# Recognition of an FCD Domain Protein by a Nanobody

The target was an FCD domain-containing protein from Corynebacterium argentoratense, possibly a single domain of it. The binder was a nanobody of 114 residues.

Target sequence: MSKIYGLLAAEAAINKTQEDVDLIKSANIRFIEAPTGRSKQIADGEFHQSIFKAAASPALTDAVLFLEKRVSLSAPEHPWGGANVHEDLEARAASDHSRLVELIEKGDANTASNVAERDVLLDLEVIHRARIAAEIRPVKAD

Starting nanobody: QVQLVESGGGLVQAEGSLRLSCLVSGDVKGVVYMGWYRQAPGKQREFVARITITGSTRYADSVRGRFTISKDNSKKTLYLQMGSLQPEDTAVYYCRLVSSEDYWGQGTQVTVSS

The predicted pose of the binder on its target:
């Protein structure tokens, strides 16, 4: 999933129009300002969707959306902005989003890919912490 | 070359007040929010307060109602008004600016005597 997202961010940096950049910037502001909980989760998803639109790669977009659906089915809840979200993780996500906007606008495909991969890994860490906070004991094989 | 310079720390008696300032120098694009963190001796750095680009605020439970974060964009300055100070508030206080890059100040000492 992270590699496909990285490819989409690289394609966005290559293929973006000014309208695409403006939409990505607007989506980033909506993420920053969204209230905690479900609204923040929706704003995060809409930010990623704006990048997929700029990438103009329907096959890669379909692939990442398929994988995101499978990850979402395994998540206990939408973890953004709730009591379980560490303030540092939210700050790091906001920084990554703003960096990604800057890189896509500038056309730096390689760096945009790397930051996008980091952004997905951060989302998975947020889900992991929300799952642990919701449970008494993690289910792991030793 | 972005720099964050805190000031306003010092020694104060319990129930006293202090106002911290953080001056931002240099050009920063894409500011997401600014905030204050603190680190007491032997403890991890902890969140105190943050303010977004539109003025929305959030506070740690331990300071809610006693501390107020604000900013003055024309002066490029972040403030933390600290009231009803207790010995537990003793720490080095750090300014943080979150943008496409993550910036920290060097800190200012606040010491609250009983």
């Amino acid at each position: 999933m992270s590699k496909i997202y990285g490819l989409l961010a690289a394609e966005a940096a290559i293929n973006k129009t000014q309208e695409d950049v403006d939409l990505i910037k607007s989506a980033n502001i909506r993420f920053i300002e969204a209230p905690t909980g479900r609204s923040k989760q929706i704003a995060d998803g809409e930010f990623h969707q704006s990048i997929f639109k700029a990438a103009a790669s329907p096959a890669l977009t379909d692939a990442v959306l398929f994988l995101e659906k499978r990850v979402s089915l395994s998540a206990p809840e939408h973890p953004w902005g709730g009591a379980n979200v560490h303030e540092d993780l939210e700050a790091r996500a906001a920084s990554d989003h703003s960096r990604l906007v800057e890189l896509i606008e500038k056309g730096d495909a390689n760096t945009a890919s790397n930051v996008a991969e980091r952004d997905v890994l951060l989302d998975l860490e947020v889900i992991h912490r929300a799952r642990i906070a919701a449970e008494i004991r993690p289910v792991k094989a030793d | 070359q972005v720099q964050l310079v805190e000031s306003g720390g010092g020694l104060v008696q319990a129930e006293g007040s202090l106002r911290l300032s953080c001056l931002v120098s240099g050009d920063v694009k894409g500011v997401v929010y600014m905030g204050w963190y603190r680190q007491a001796p032997g403890k991890q750095r902890e969140f105190v307060a943050r303010i977004t680009i539109t003025g929305s605020t959030r506070y740690a439970d331990s300071v809610r109602g006693r501390f107020t974060i604000s900013k003055d964009n024309s002066k490029k300055t972040l403030y933390l008004q600290m009231g009803s100070l207790q010995p537990e508030d003793t720490a080095v206080y750090y300014c943080r600016l979150v943008s496409s890059e993550d910036y920290w100040g060097q800190g200012t000492q606040v010491t609250v005597s009983s």

The site was largely helical, spanning target residues Lys25 to Pro35 and Glu87 to Glu105, where charged side chains lay among small and hydrophobic ones. Numbering is sequential along each chain and follows no antibody scheme. All structures and binding outcomes were computed predictions, and none was measured. Each round was compared with the baseline, the best design up to that point.

## Round 1

With p.Thr52Asp in CDR2, the binder was predicted to rank alongside the starting design, which remained the baseline. Threonine had packed against and hydrogen-bonded to target Glu33, whereas aspartate only grazed target Ile32. Binder Thr54 also lost a hydrogen bond to Glu33, but new salt bridges from binder Arg50 to target Glu87 and Glu90 may have compensated.

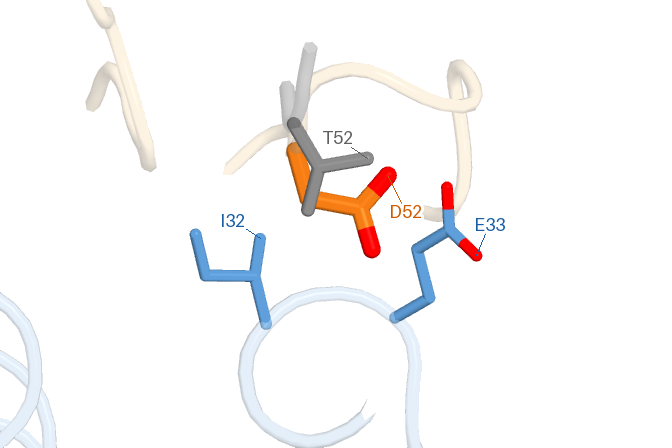
The p.Thr52Asp substitution, with the old side chain gray, the new one orange, and target Ile32 and Glu33 blue. Dashes in these pictures mark polar contacts in a single prediction; some don't hold up in repeat predictions, and the text doesn't count them.

## Round 2

When p.Thr54Gln, p.Ser56Asp, p.Val98Ala and p.Ser100Val were introduced, the predicted complex was weaker. It could not be posed reliably. In the baseline, Thr54 and Ser100 had hydrogen-bonded to target Glu33 and Glu102, respectively, and Val98 had rested on target Ala91 and Ser95. Losing either the hydroxyls or the packing could have contributed.

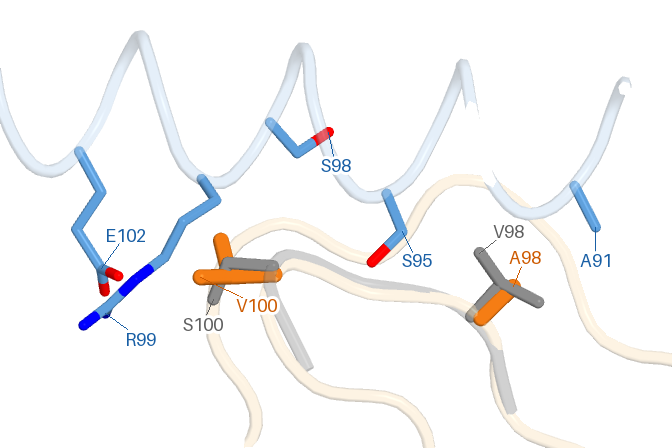
The p.Ser100Val and p.Val98Ala substitutions laid onto the earlier pose, near target Ala91, Ser95 and Glu102.

## Round 3

The modelled interface for p.Val32Ala with p.Ser56Arg was likely better than the baseline's. In CDR1, alanine kept valine's contact with target Ile32 but gave up Ala94. In CDR2, where serine had only brushed target Glu33, arginine lay against that acidic residue and hydrogen-bonded to its backbone. Binder Gly30 gained a backbone hydrogen bond to target Ser98, and binder Arg50 a salt bridge to target Glu90. Both substitutions entered the baseline, their separate contributions unresolved.

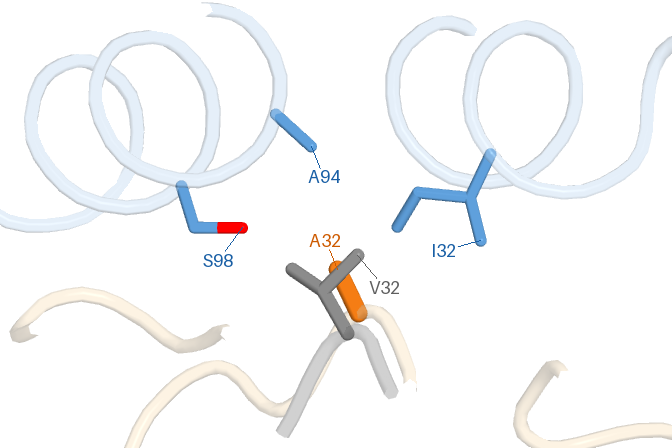
The p.Val32Ala substitution beside target Ile32, Ala94 and Ser98.

## Round 4

Following p.Gly30Tyr, p.Thr52Ala, p.Ile53Lys and p.Ser99Gln, predicted binding was greatly reduced. Tyrosine reached target Glu105 with a hydrogen bond, but glycine's backbone bond to target Ser98 disappeared. Alanine lost threonine's hold on target Ile32 and Glu33, and binder Tyr33 and Thr54 also lost hydrogen bonds, suggesting a disturbance across both CDR1 and CDR2.

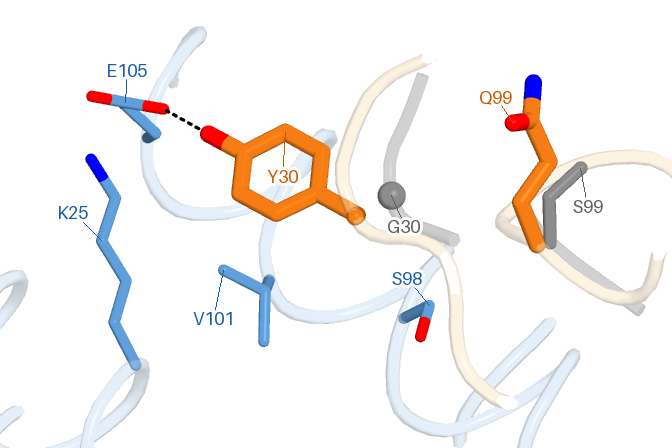
The p.Gly30Tyr and p.Ser99Gln substitutions with target Lys25, Ser98, Val101 and Glu105.

## Round 5

With p.Tyr33Phe and p.Ile53Lys, the binder was predicted to hold the target about as firmly, and the baseline stood. Lacking a hydroxyl, phenylalanine lost the hydrogen bond to the backbone of target Ala91, but it packed against both Ala91 and Ala94. Binder residue 53 stayed at the margin. The ring at position 33 therefore seemed more important than its hydroxyl.

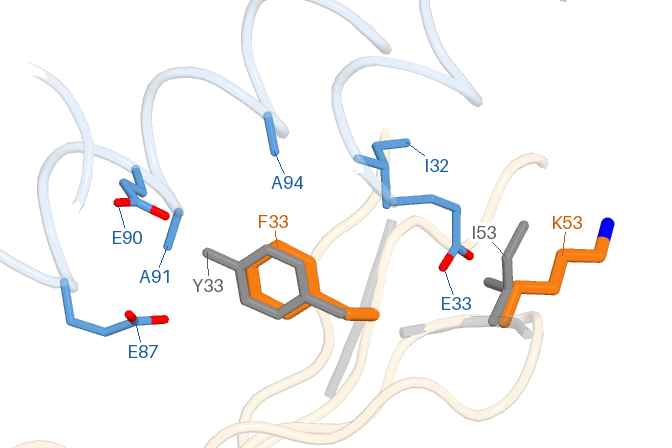
The p.Tyr33Phe and p.Ile53Lys substitutions near target Glu33, Ala91 and Ala94.

## Round 6

Introduced into the baseline, p.Val31Leu, p.Tyr33Asp, p.Arg56Leu and p.Ser99His produced a large loss in predicted binding. No dependable pose emerged. Plausibly, aspartate was a poor replacement for a ring resting on target Ala91 among acidic neighbours, and leucine could not supply arginine's hydrogen bond to target Glu33.

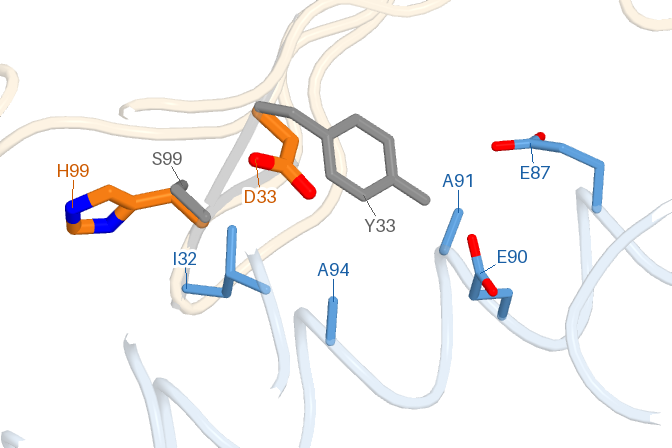
The p.Tyr33Asp and p.Ser99His substitutions laid onto the earlier pose, near target Glu90, Ala91 and Ala94.

## Round 7

With p.Gly30Asn and p.Arg96Leu, the binder was predicted to rank far below the baseline. Asparagine preserved the backbone bond to target Ser98. In CDR3, however, leucine offered nothing in place of arginine's salt bridge to target Asp88, and binder Val98 lost its packing against target Ala91. The missing ion pair was the likelier cause, though it was not tested alone.

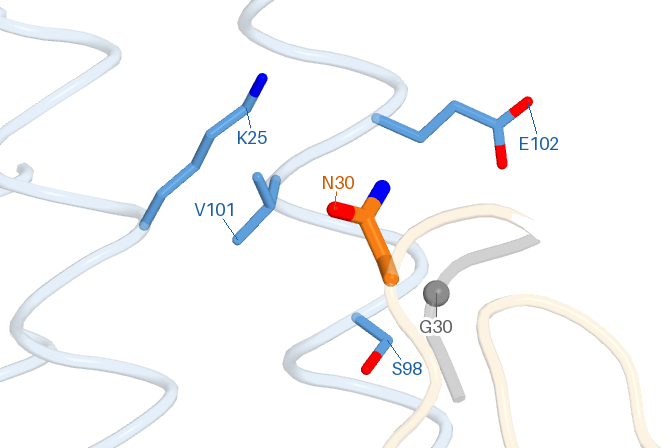
The p.Gly30Asn substitution with target Lys25, Ser98, Val101 and Glu102.

## Round 8

When p.Thr54Lys and p.Ser100Tyr were introduced, the modelled complex was weaker. Lysine kept the backbone bond and packing at target Glu33 but lost threonine's side-chain hydrogen bond. Tyrosine spread over target Ser98, Arg99 and Glu102 and gained a backbone bond to Ser95, yet lost serine's bond to Glu102. Added bulk apparently did not replace well-placed small hydroxyl groups.

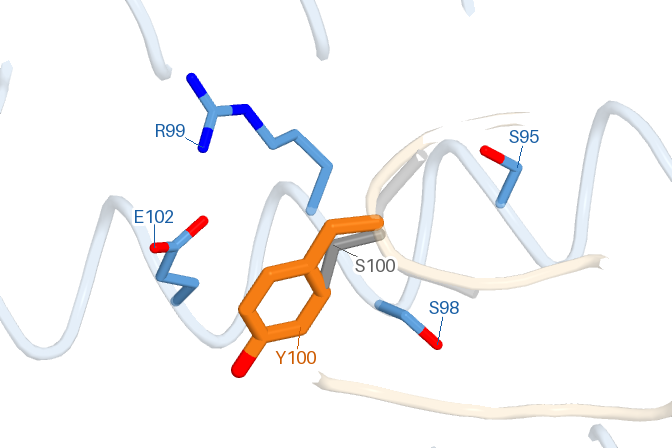
The p.Ser100Tyr substitution with target Ser95, Ser98, Arg99 and Glu102.

## Round 9

The predicted interface for p.Tyr33Asn with p.Arg58Thr was far worse than the baseline's. The binder's placement became uncertain. The pair removed both the aromatic ring on target Ala91 and a CDR2 salt bridge to target Glu90, and either loss could have mattered.

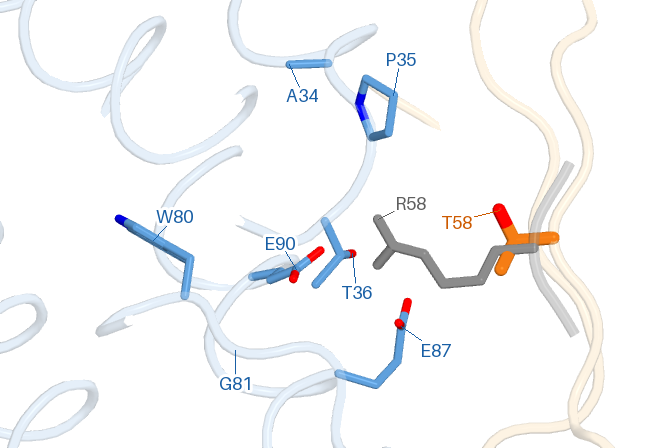
The p.Arg58Thr substitution near target Pro35, Glu87 and Glu90.

## Round 10

Following p.Gly30Leu and p.Arg56Asn, predicted binding was essentially unaltered, and neither was retained. Leucine kept the backbone bond to target Ser98 and added packing against Ser98, Val101 and Glu102. Asparagine hydrogen-bonded to target Glu33 without arginine's packing. A gain in CDR1 may have offset a loss in CDR2.

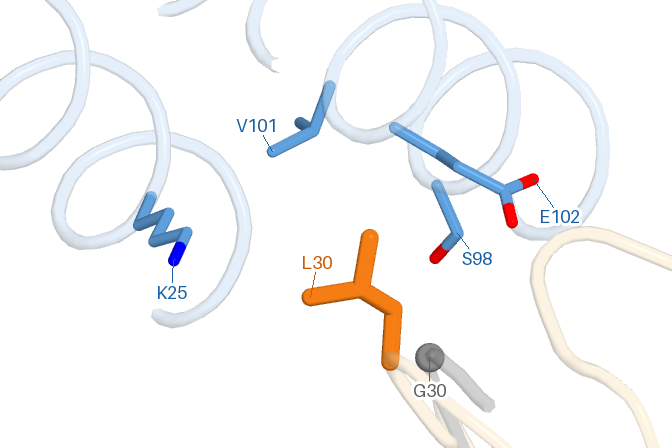
The p.Gly30Leu substitution with target Lys25, Ser98, Val101 and Glu102.

## Round 11

With p.Lys29Arg and p.Thr52Arg, the binder was expected to hold the target far less firmly. No trustworthy pose was available to explain this. Lysine had formed a salt bridge with target Glu102, and threonine had fitted against target Ile32 and Glu33. Arginine may have been too long for position 52, despite its complementary charge.

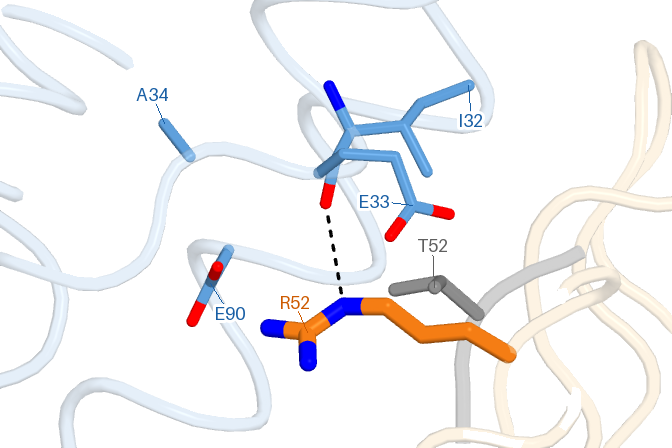
The p.Thr52Arg substitution near target Ile32, Glu33, Ala34 and Glu90.

## Round 12

Introduced alone, p.Ala32Leu produced a large loss in predicted binding. Leucine touched target Ala94 as well as Ile32, but binder Gly30 lost its backbone bond to target Ser98. The larger side chain probably kept CDR1 from seating closely, at a cost greater than the value of the extra contact.

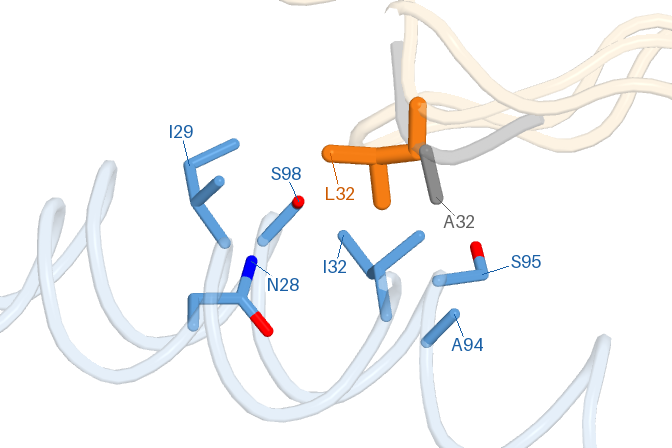
The p.Ala32Leu substitution among target Ile29, Ile32, Ala94 and Ser98.

## Round 13

With p.Gly30Tyr alone, the binder was predicted to rank above the baseline. Tyrosine kept glycine's backbone bond to target Ser98, lay across Lys25, Ser98, Val101 and Glu102, and hydrogen-bonded to Glu105. Its flat ring and polar tip seemed well matched to this mixed surface. Binder Glu101 also gained a salt bridge to target Arg99. The substitution was carried forward, and its effect implied that the loss in round 4 had depended on the accompanying changes.

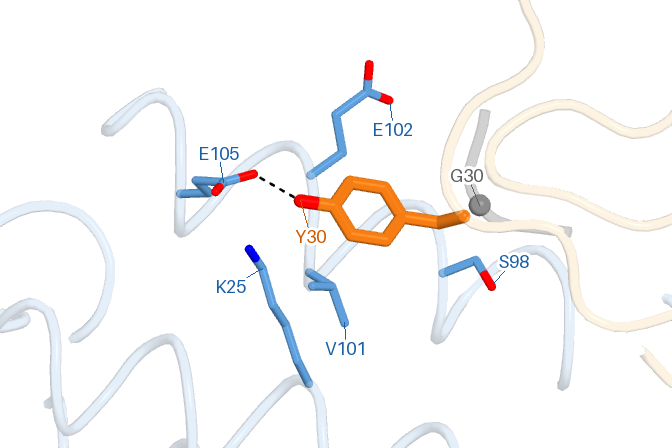
The p.Gly30Tyr substitution with target Lys25, Ser98, Val101, Glu102 and Glu105.

## Round 14

When p.Tyr30Arg was introduced, the predicted complex was much weaker. Arginine retained packing only against target Val101 and lost the hydrogen bonds to Ser98 and Glu105. Although glutamates were nearby, its charge settled close to target Lys25, where repulsion probably added to the loss.

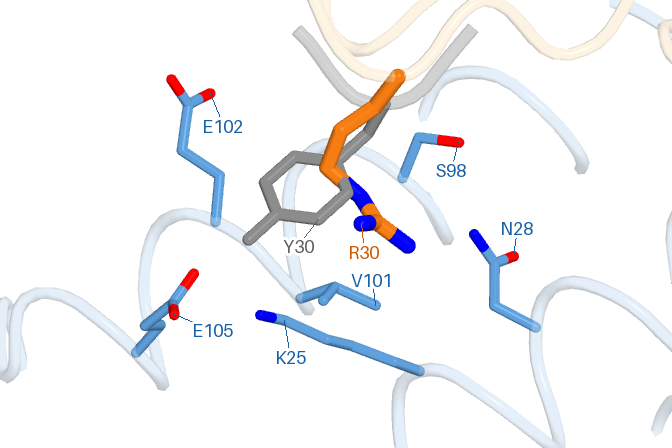
The p.Tyr30Arg substitution near target Lys25, Val101 and Glu105.

## Round 15

The computed interface for p.Tyr30Asn with p.Ser100Pro was likely worse than the baseline's. Asparagine only skimmed target Ser98 and Glu102, leaving most of tyrosine's patch uncovered. Proline preserved serine's packing but had no hydroxyl to offer target Glu102. Both changes may have contributed.

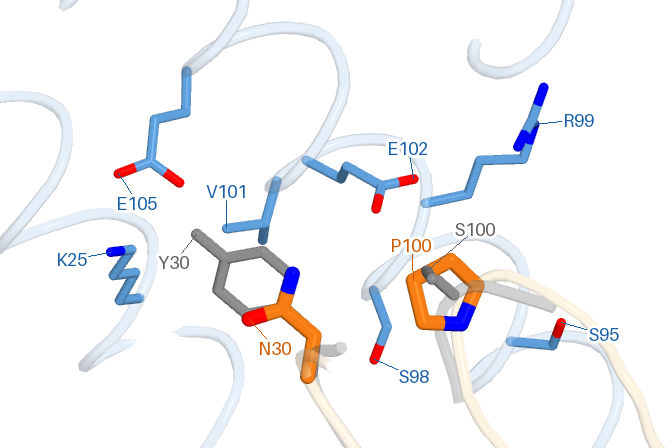
The p.Ser100Pro and p.Tyr30Asn substitutions near target Ser98, Arg99 and Glu102.

## Round 16

Following p.Tyr30Asp, p.Ser99Tyr, p.Ser100Asn and p.Glu101Lys, predicted binding fell sharply. No pose could be assigned with confidence, but the baseline geometry suggested charge conflicts. Aspartate would have approached target Glu102 and Glu105, while lysine replaced the acidic partner of target Arg99.

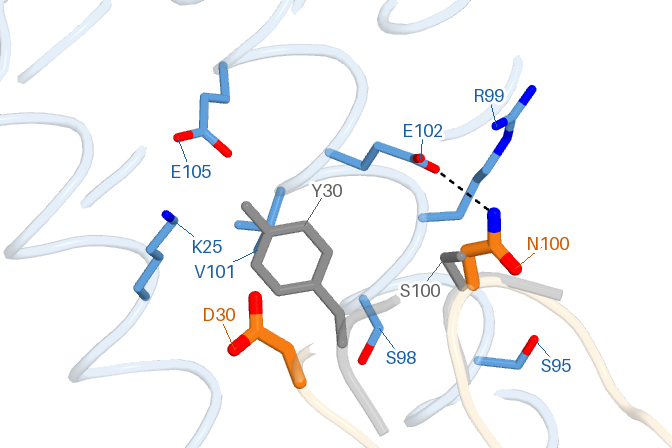
The p.Ser100Asn and p.Tyr30Asp substitutions near target Arg99, Glu102 and Glu105.

## Round 17

With p.Tyr30Lys, the binder was predicted to hold the target much less firmly. Lysine lost all of tyrosine's packing and hydrogen bonds and sat near target Lys25. Farther away, binder Arg50 lost its salt bridge to target Glu90. As with arginine, a flexible cation appeared ill suited to this position.

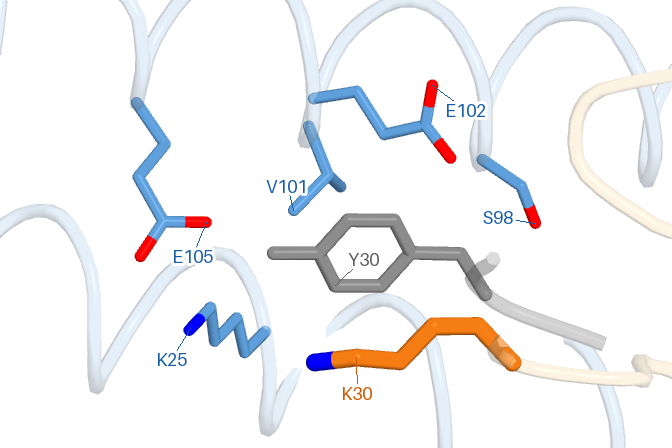
The p.Tyr30Lys substitution near target Lys25, Val101 and Glu105.

## Round 18

Introduced into the baseline, p.Tyr33Trp, p.Thr52His, p.Thr57Leu and p.Ser99Ala produced a gain in predicted binding. Tryptophan gave up tyrosine's hydrogen bond but extended the packing from target Ala91 to Ile32, Glu90 and Ala94. Histidine left target Ile32 while keeping a hydrogen bond and packing at Glu33, although binder Thr54 lost its backbone bond there. Leucine, like threonine before it, made no lasting contact, and alanine preserved the backbone bond to target Ser95. The broader tryptophan ring was a plausible source of the gain, but it was not isolated. All four substitutions were kept.

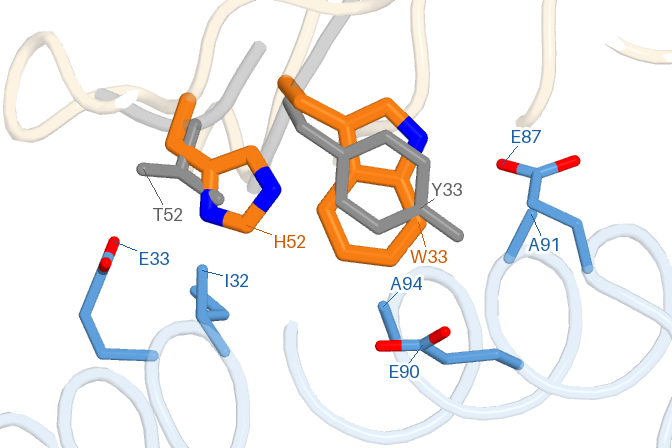
The p.Tyr33Trp and p.Thr52His substitutions with target Ile32, Glu33, Glu90, Ala91 and Ala94.

## The resulting design

The best design came from round 18 and carried p.Gly30Tyr, p.Val32Ala, p.Tyr33Trp, p.Thr52His, p.Ser56Arg, p.Thr57Leu and p.Ser99Ala. It was predicted to bind far better than the starting nanobody, with a confidently modelled interface.

Final nanobody: QVQLVESGGGLVQAEGSLRLSCLVSGDVKYVAWMGWYRQAPGKQREFVARIHITGRLRYADSVRGRFTISKDNSKKTLYLQMGSLQPEDTAVYYCRLVASEDYWGQGTQVTVSS

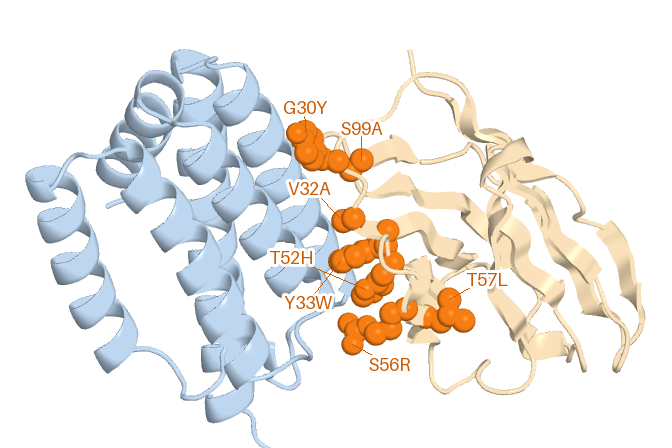
The whole final complex, with the target pale blue, the binder pale orange, and side chains that differ from the start as orange spheres.

## What the target asked of a binder

In CDR1, the predictions favored two aromatic residues flanking a small one: tyrosine at 30 to cover target Val101 and reach Glu105, alanine at 32 against target Ile32, and a ring at 33 over target Ala91 and Ala94. In CDR2, they favored hydrogen-bond donors at 52, 54 and 56 around target Glu33.

The favored design also paired binder Arg50, Arg58 and Arg96 with the acidic patch of target Glu87, Asp88 and Glu90, with framework Tyr37 and Phe47 resting against Glu87. In CDR3, Val98 supplied hydrophobic packing and residue 99 a backbone bond, while Ser100 hydrogen-bonded to target Glu102 and Glu101 paired with target Arg99.

The predictions most clearly disfavored a positive charge at binder position 30 and leucine's bulk at 32, each tested alone. Combined substitutions suggested, less certainly, avoiding small polar residues at 33, arginine at 52, and loss of the hydroxyl contacts at 54 and 100 or the salt bridges at 58, 96 and 101.